Mutating a minibinder against PrgE

The target is the type III secretion system protein PrgE from Lactobacillales.

Target sequence: MKYQRPTNRASGFKQFNVGTHEAKIIKVDKKKSKSDNNMFKLLVEGRNGEKGNYYLTFGTEFTDESLSFLIASIEDAGTDIPDIDFGYNAETFNFLRGKDVFIEVENRSFNGELKPAVTKFLTLEEFENSVSVDESVNEDW

Starting binder sequence: NYYYFDRDYYRARFEAFLRRLFAQRRRRHHHSEEEDRRLYERAMAAFEEVRSVQTFYWLIDMILYLGDDFFDDDDD

Predicted complex (target, then binder):
């Protein structure tokens, strides 16, 4: 075999395994959806350097509950929750950066291809129960 | 677990969401009845794999963010 240094490299992000993880929100970006909604793109990092994105859309009938799940996870991971107006604003943007969370990762289909996706933010109770309930997840060969 | 997922209730809400999305698309973009039907079918198939309220919200967000690209199976 003649060695040839690979030139087609991915982003270098380590992906999360399916299941539950401790993580930290290390970056928040402002985005617009194709449907013209305001969004935050959250980059979460796992304890072993895993990276995943989560997209939070504002201005929908689901925004408040979705945001509440995120805030509850931040609280349970060790943050006192300030008395601010949580929403699409600078205070929320600045609050989210650097916060610890508990996450769940599922394989979800994107254009016919299964990829890991951060789909949930968990309470401490949910995180702890998932570890004890999820013994059927087997990493054996 | 308090994360019981009433699939019939959320299916109805998801269908209402898609109807609003298609109405918005008709006002803003060229699209065919066939394109909307394909998106609807792909979206409903994705919904049937949803097992929690938070995964439902995630799916809504991804459809809004990526639109047709979320379901696009054109050649890469």

All structures and binding outcomes here are predictions from modeled complexes, not measurements.

Design 1. If D61H is tested, it should come out ahead of the starting binder, the first reference. In the binder's third helix, D61 touches and hydrogen-bonds to target T57. Histidine keeps that link, lies against target Y54, Y55 and L56, and adds hydrogen bonds to S66 and the T57 backbone. The ring probably suits this site by combining a broad surface with polar atoms. This design becomes the reference.

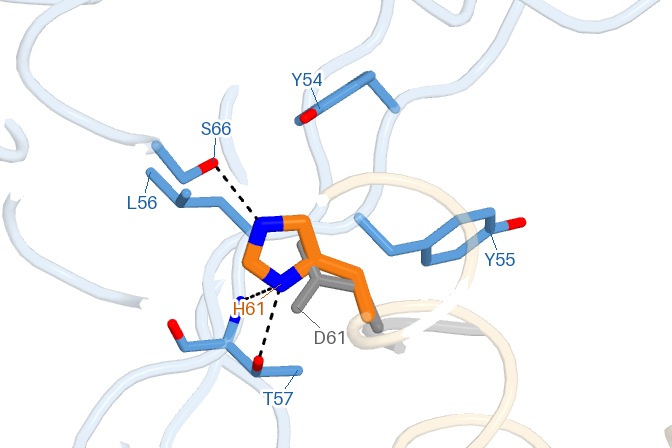
D61H with target Y54, Y55, L56, T57 and S66, showing the old side chain in gray, the new one in orange and target residues in blue. Each close-up shows one of several predicted models, with close polar atoms joined by dashes; the description keeps to bonds found in a majority of the models.

Design 2. Introducing F17L into the binder lowers its predicted affinity for the target. F17, in the first helix, rests against target F62, whereas leucine finds no lasting contact. The salt bridge from binder R20 to target E61 also disappears. The smaller side chain seems unable to reach the target's aromatic ring, and F17 stays.

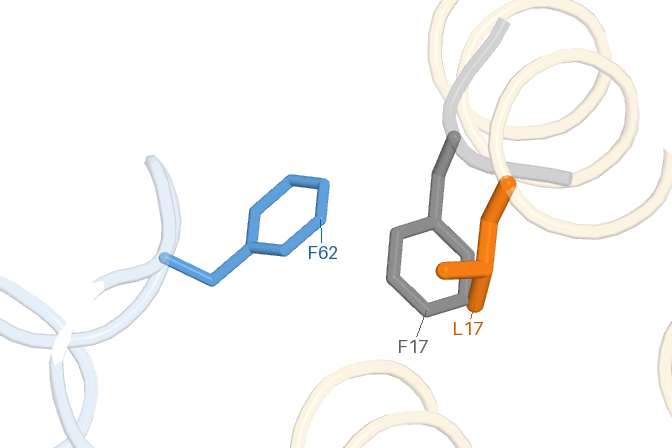
F17L beside target F62.

Design 3. Within the binder, the W58F+H61N change sharply decreases predicted affinity. In the third helix, F58 retains most of tryptophan's partners, trading target Y54 for V118. N61 hydrogen-bonds to target Y55 and T57 but loses Y54, L56 and S66. Losing histidine's broad fit is a plausible cause, although this pair cannot separate the two mutations. Neither is kept.

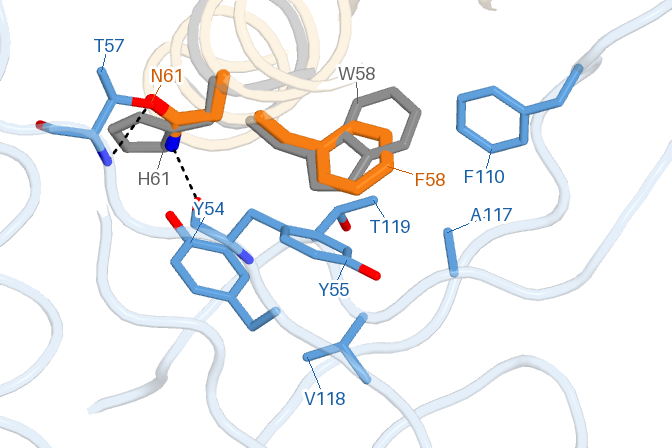
W58F+H61N with target Y54, Y55, T57, F110 and A117 to T119.

Design 4. With Y65S in place, the target should be engaged about as well as by the reference. Serine, late in the third helix, preserves the backbone hydrogen bond with target K34 and still meets M39 and Y55, while binder L66 gains contact with target Y55. These interactions apparently need no large ring. The reference is unchanged.

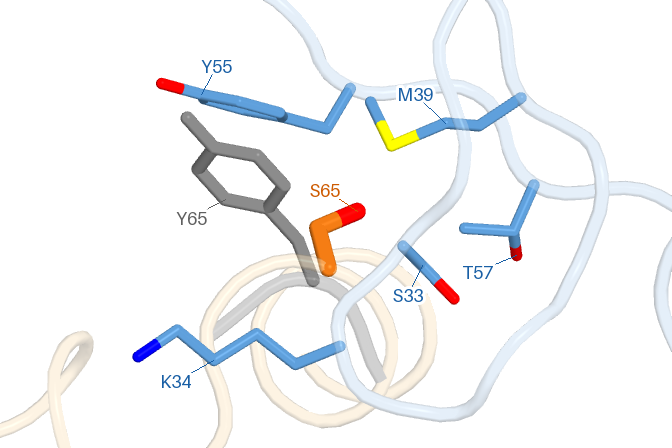
Y65S with target S33, K34, M39, Y55 and T57.

Design 5. The predicted outcome of Q54I is a large loss in target engagement. Isoleucine in this third-helix position still touches target F69 and K120, but cannot replace glutamine's hydrogen bond to the F121 backbone. The backbones of binder A46 and L64 also lose bonds to target R108 and S33, respectively. The glutamine amide may help hold the helix in position, and Q54 stays.

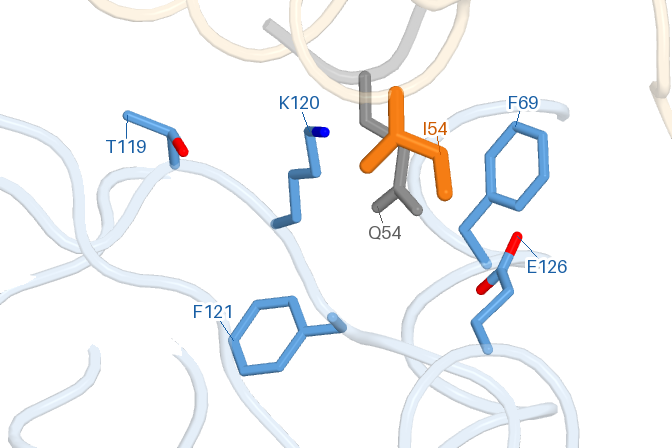
Q54I among target F69, T119, K120, F121 and E126.

Design 6. If E49Y is tested, it should come out level with the reference. This second-helix residue bonds to target R108 through its backbone, which probably explains why a very different side chain serves equally well. Binder M62 loses contact with target F110 at no evident cost. The mutation is not carried forward.

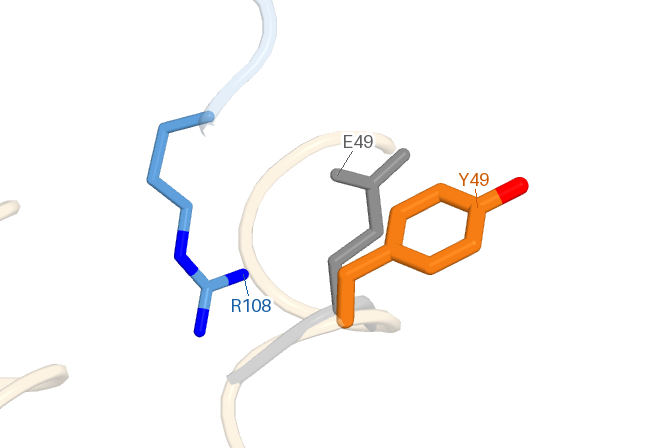
E49Y beside target R108.

Design 7. Introducing Y57L+D73G into the binder raises its predicted affinity. In the third helix, leucine gives up tyrosine's hydrogen bond to target E65 but still nestles against F62, E65, S66 and F69. In the tail, D73 leans on target N111, while glycine only grazes N111 and G112. Binder V53 and Y65 gain contacts with target F69 and S33, respectively. A compact hydrophobic residue may seat the helix better, but either mutation could be responsible. Both join D61H in the new reference.

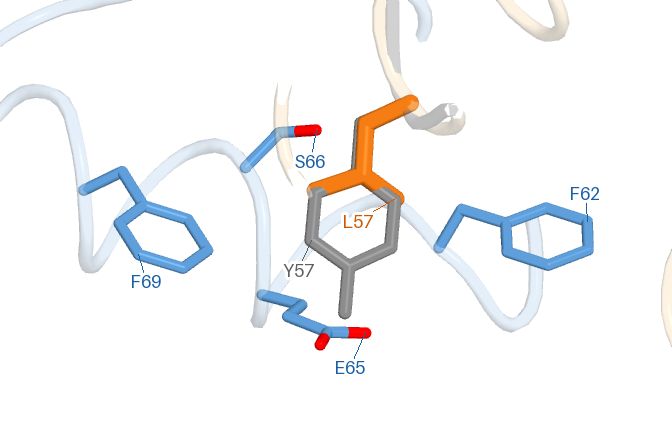
Y57L with target F62, E65, S66 and F69.

Design 8. Within the binder, the H61S change decreases modeled affinity. Serine hydrogen-bonds to target T57 and the Y55 backbone, but loses the bond to S66 and the ring's close fit along Y54 to T57. Binder L64 and Y65 also part from target T57 and K31, respectively. Hydrogen bonding alone appears insufficient here, as the asparagine variant also suggests. H61 stays.

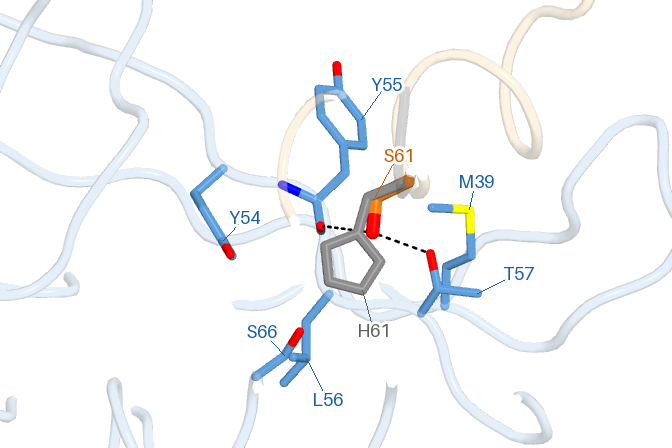
H61S with target M39, Y54 to T57 and S66.

Design 9. With W58F+Y65A in place, the target is expected to be engaged as well as by the reference. F58 keeps target Y54, R108, A117 and T119 and adds V118. A65 loses target K31 and S33 but retains M39, Y55 and the backbone bond with K34. This tolerance suggests that the loss in design 3 comes from H61N or from its combination with W58F. The reference stands.

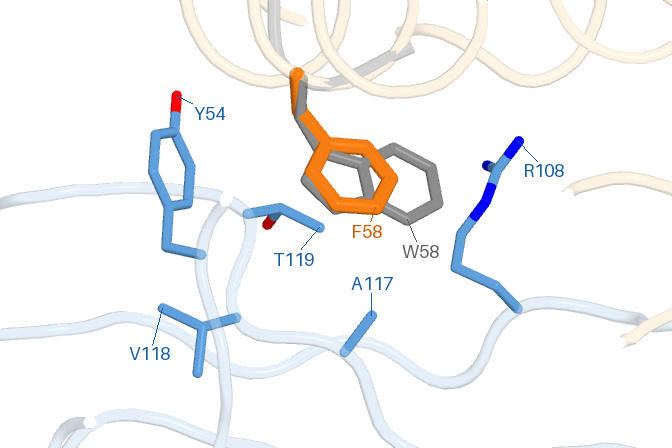
W58F with target Y54, R108, A117, V118 and T119.

Design 10. The computed outcome of W58F+F70Y is essentially no change in engagement. Here F58 covers target A117 to T119 without Y54 or R108. In the binder's tail, Y70 stays against target F110 but loses the backbone bond with N111. The lost contacts seem dispensable in this setting, and neither mutation is adopted.

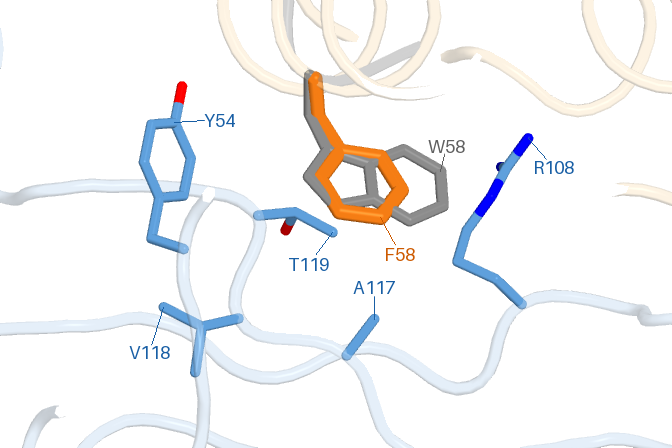
W58F shown with target Y54, R108 and A117 to T119.

Design 11. If F22I+F70Y is tested, it should finish about even with the reference. Neither residue at first-helix position 22 makes sustained contact with the target. Y70 again keeps target F110 and drops the N111 bond, while binder W58 gains a hydrogen bond to the target V118 backbone. Either aromatic ring appears adequate at position 70. The reference remains.

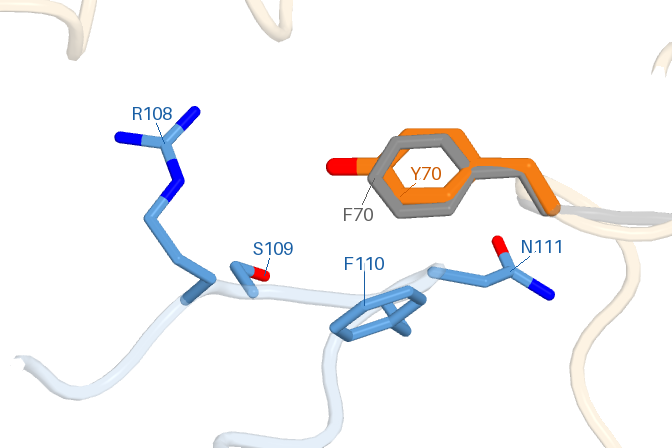
F70Y with target R108, S109, F110 and N111.

Design 12. Introducing L57Y+M62F into the binder lowers its expected affinity. Tyrosine regains its hydrogen bond to target E65, and phenylalanine, also in the third helix, meets target Y55 and F110 as methionine does. However, binder R13 loses its salt bridge to target E65, V53 leaves target F69, and L64 loses its backbone bond with target K34. The bulkier residues may displace their neighbors, though neither can be blamed alone. Both are discarded.

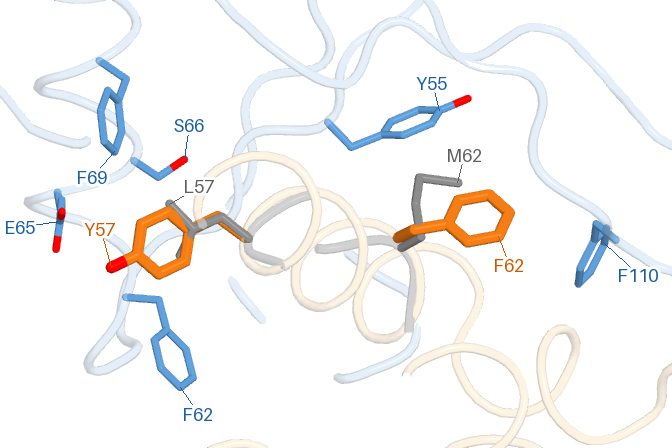
L57Y+M62F with target Y55, F62, E65, S66, F69 and F110.

Design 13. Within the binder, the Y9E+H29Y change does not appreciably alter predicted affinity. First-helix position 9 has no stable target partner before or after, and Y29, in the following loop, merely brushes target D36, where histidine has no regular contact. Both sites seem peripheral, although binder R13 loses its contact with target F62. Neither mutation is retained.

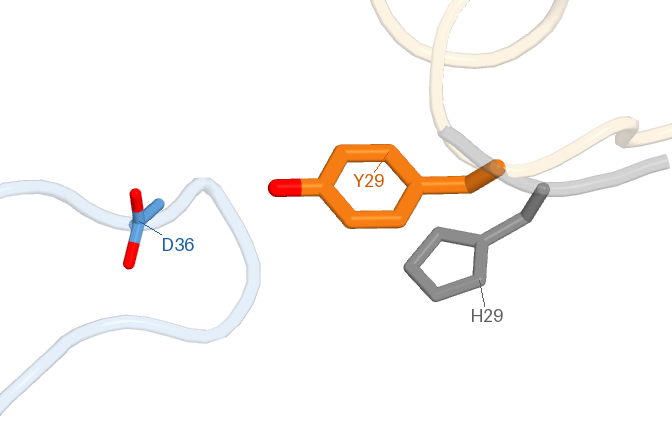
H29Y near target D36.

Design 14. With R20E in place, the binder should engage the target about as well as the reference does. Reversing this first-helix charge removes the salt bridge to target E61, and nothing replaces it. The bridge probably contributes little, as is common for ion pairs that compete with water. The reference keeps R20.

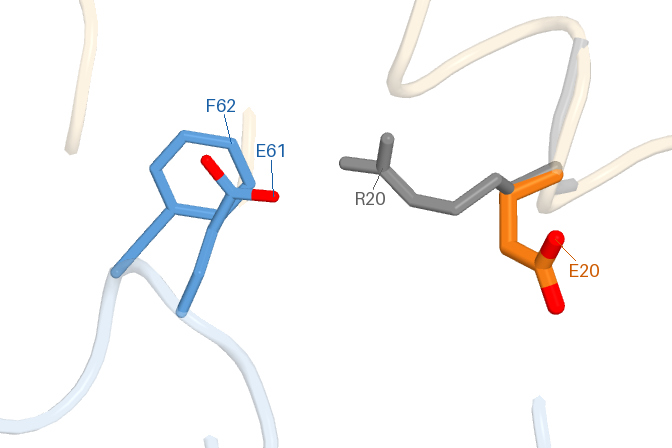
R20E with target E61 and F62.

Design 15. The predicted outcome of Y65A alone is no real change in engagement. Alanine gives up target K31 and S33 while holding M39, Y55 and the backbone bond with K34, and binder H61 settles against target S66. Together with the serine variant, this suggests that the tyrosine ring is optional. The reference is unchanged.

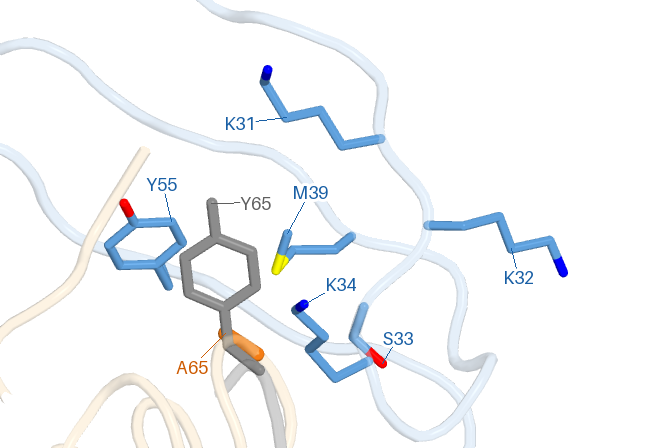
Y65A with target K31 to K34, M39 and Y55.

Design 16. If Y2K+W58Y is tested, it should come out behind the reference. Near the binder's N terminus, K2 loses a glancing contact with target N129. Y58 keeps target A117 and T119 but loses Y54 and R108, and binder Y65 and F70 also shed contacts. Similar losses are tolerated with F58, so the contacts do not fully explain the result. The added hydroxyl may fit poorly, but Y2K could also contribute. Neither is kept.

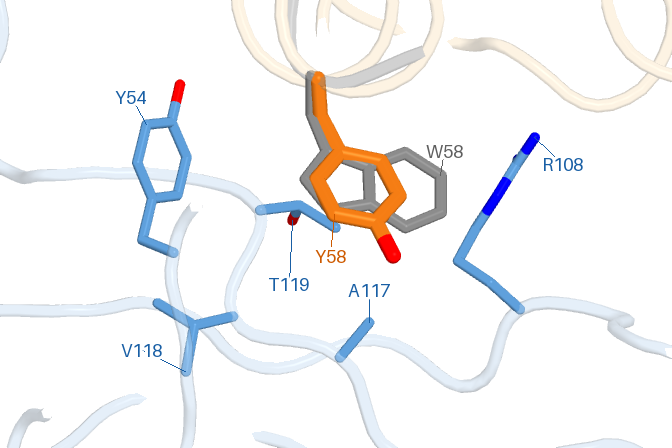
W58Y with target Y54, R108, A117, V118 and T119.

Design 17. Introducing R13K+R28K into the binder's first helix keeps its predicted affinity about the same. R13 touches target F62 and pairs with E65, whereas K13 pairs with target E61. K28 forms a salt bridge to target D36, replacing arginine's contact there and its bond to the target K34 backbone. These flexible, positively charged side chains appear to find comparable partners. The reference stands.

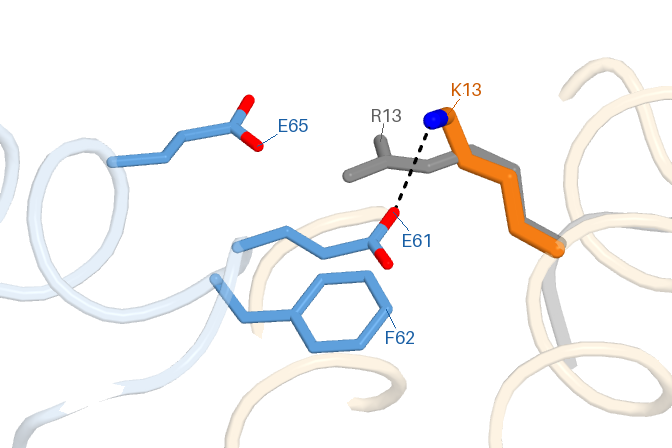
R13K with target E61, F62 and E65.

Design 18. Within the binder, the H29Y change alone leaves modeled affinity essentially unaltered. The loop tyrosine skims target K34 and D36, where histidine has no lasting partner, and binder R28 gains a salt bridge to target D36. These additions at the rim seem too marginal to matter, and the mutation is not adopted.

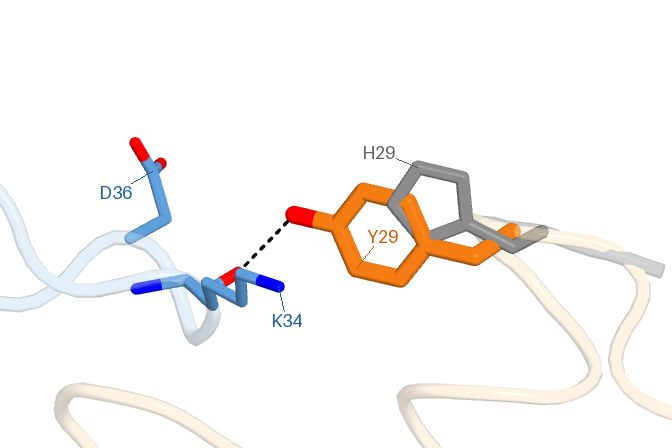
H29Y near target K34 and D36.

The best overall is design 7, which carries Y57L+D61H+D73G and is predicted to bind far better than the starting binder, with a confidently modeled interface.

Final binder sequence: NYYYFDRDYYRARFEAFLRRLFAQRRRRHHHSEEEDRRLYERAMAAFEEVRSVQTFLWLIHMILYLGDDFFDGDDD

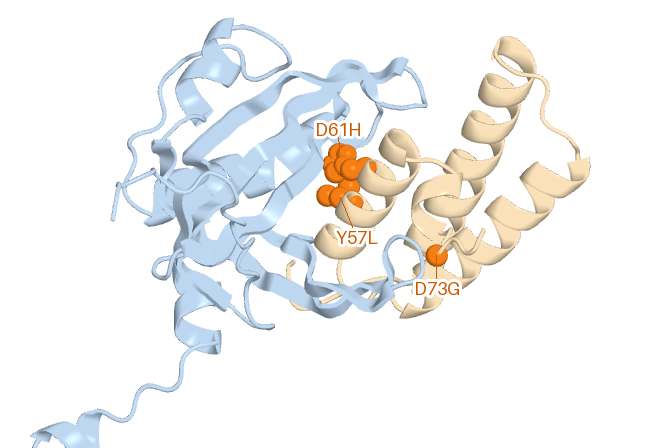
The whole final complex, with the target in pale blue, the binder in pale orange and side chains that differ from the start as orange spheres.

The predictions favor a binder whose third helix carries the interface. At position 61 they favor histidine, which both covers target Y54 to T57 and forms hydrogen bonds, over smaller polar residues. At position 54 they favor glutamine, which bonds to the target F121 backbone, over hydrophobic isoleucine. Around target F62 and F69, they favor hydrophobic cover from an aromatic binder F17 and probably a compact L57, although leucine's advantage is seen only alongside other mutations. Binder position 58 accepts tryptophan or phenylalanine against target A117 and T119 when H61 is present, and position 70 accepts phenylalanine or tyrosine against target F110.

Binder positions 49 and 65, which hydrogen-bond through their backbones, tolerate the replacements tried, and rearranging charges at the rim brings no predicted gain. The changes to avoid are shrinking F17 or H61 and removing the Q54 amide. Less certainly, the predictions also disfavor tyrosine at binder position 58 and aromatic bulk at 57 and 62 together.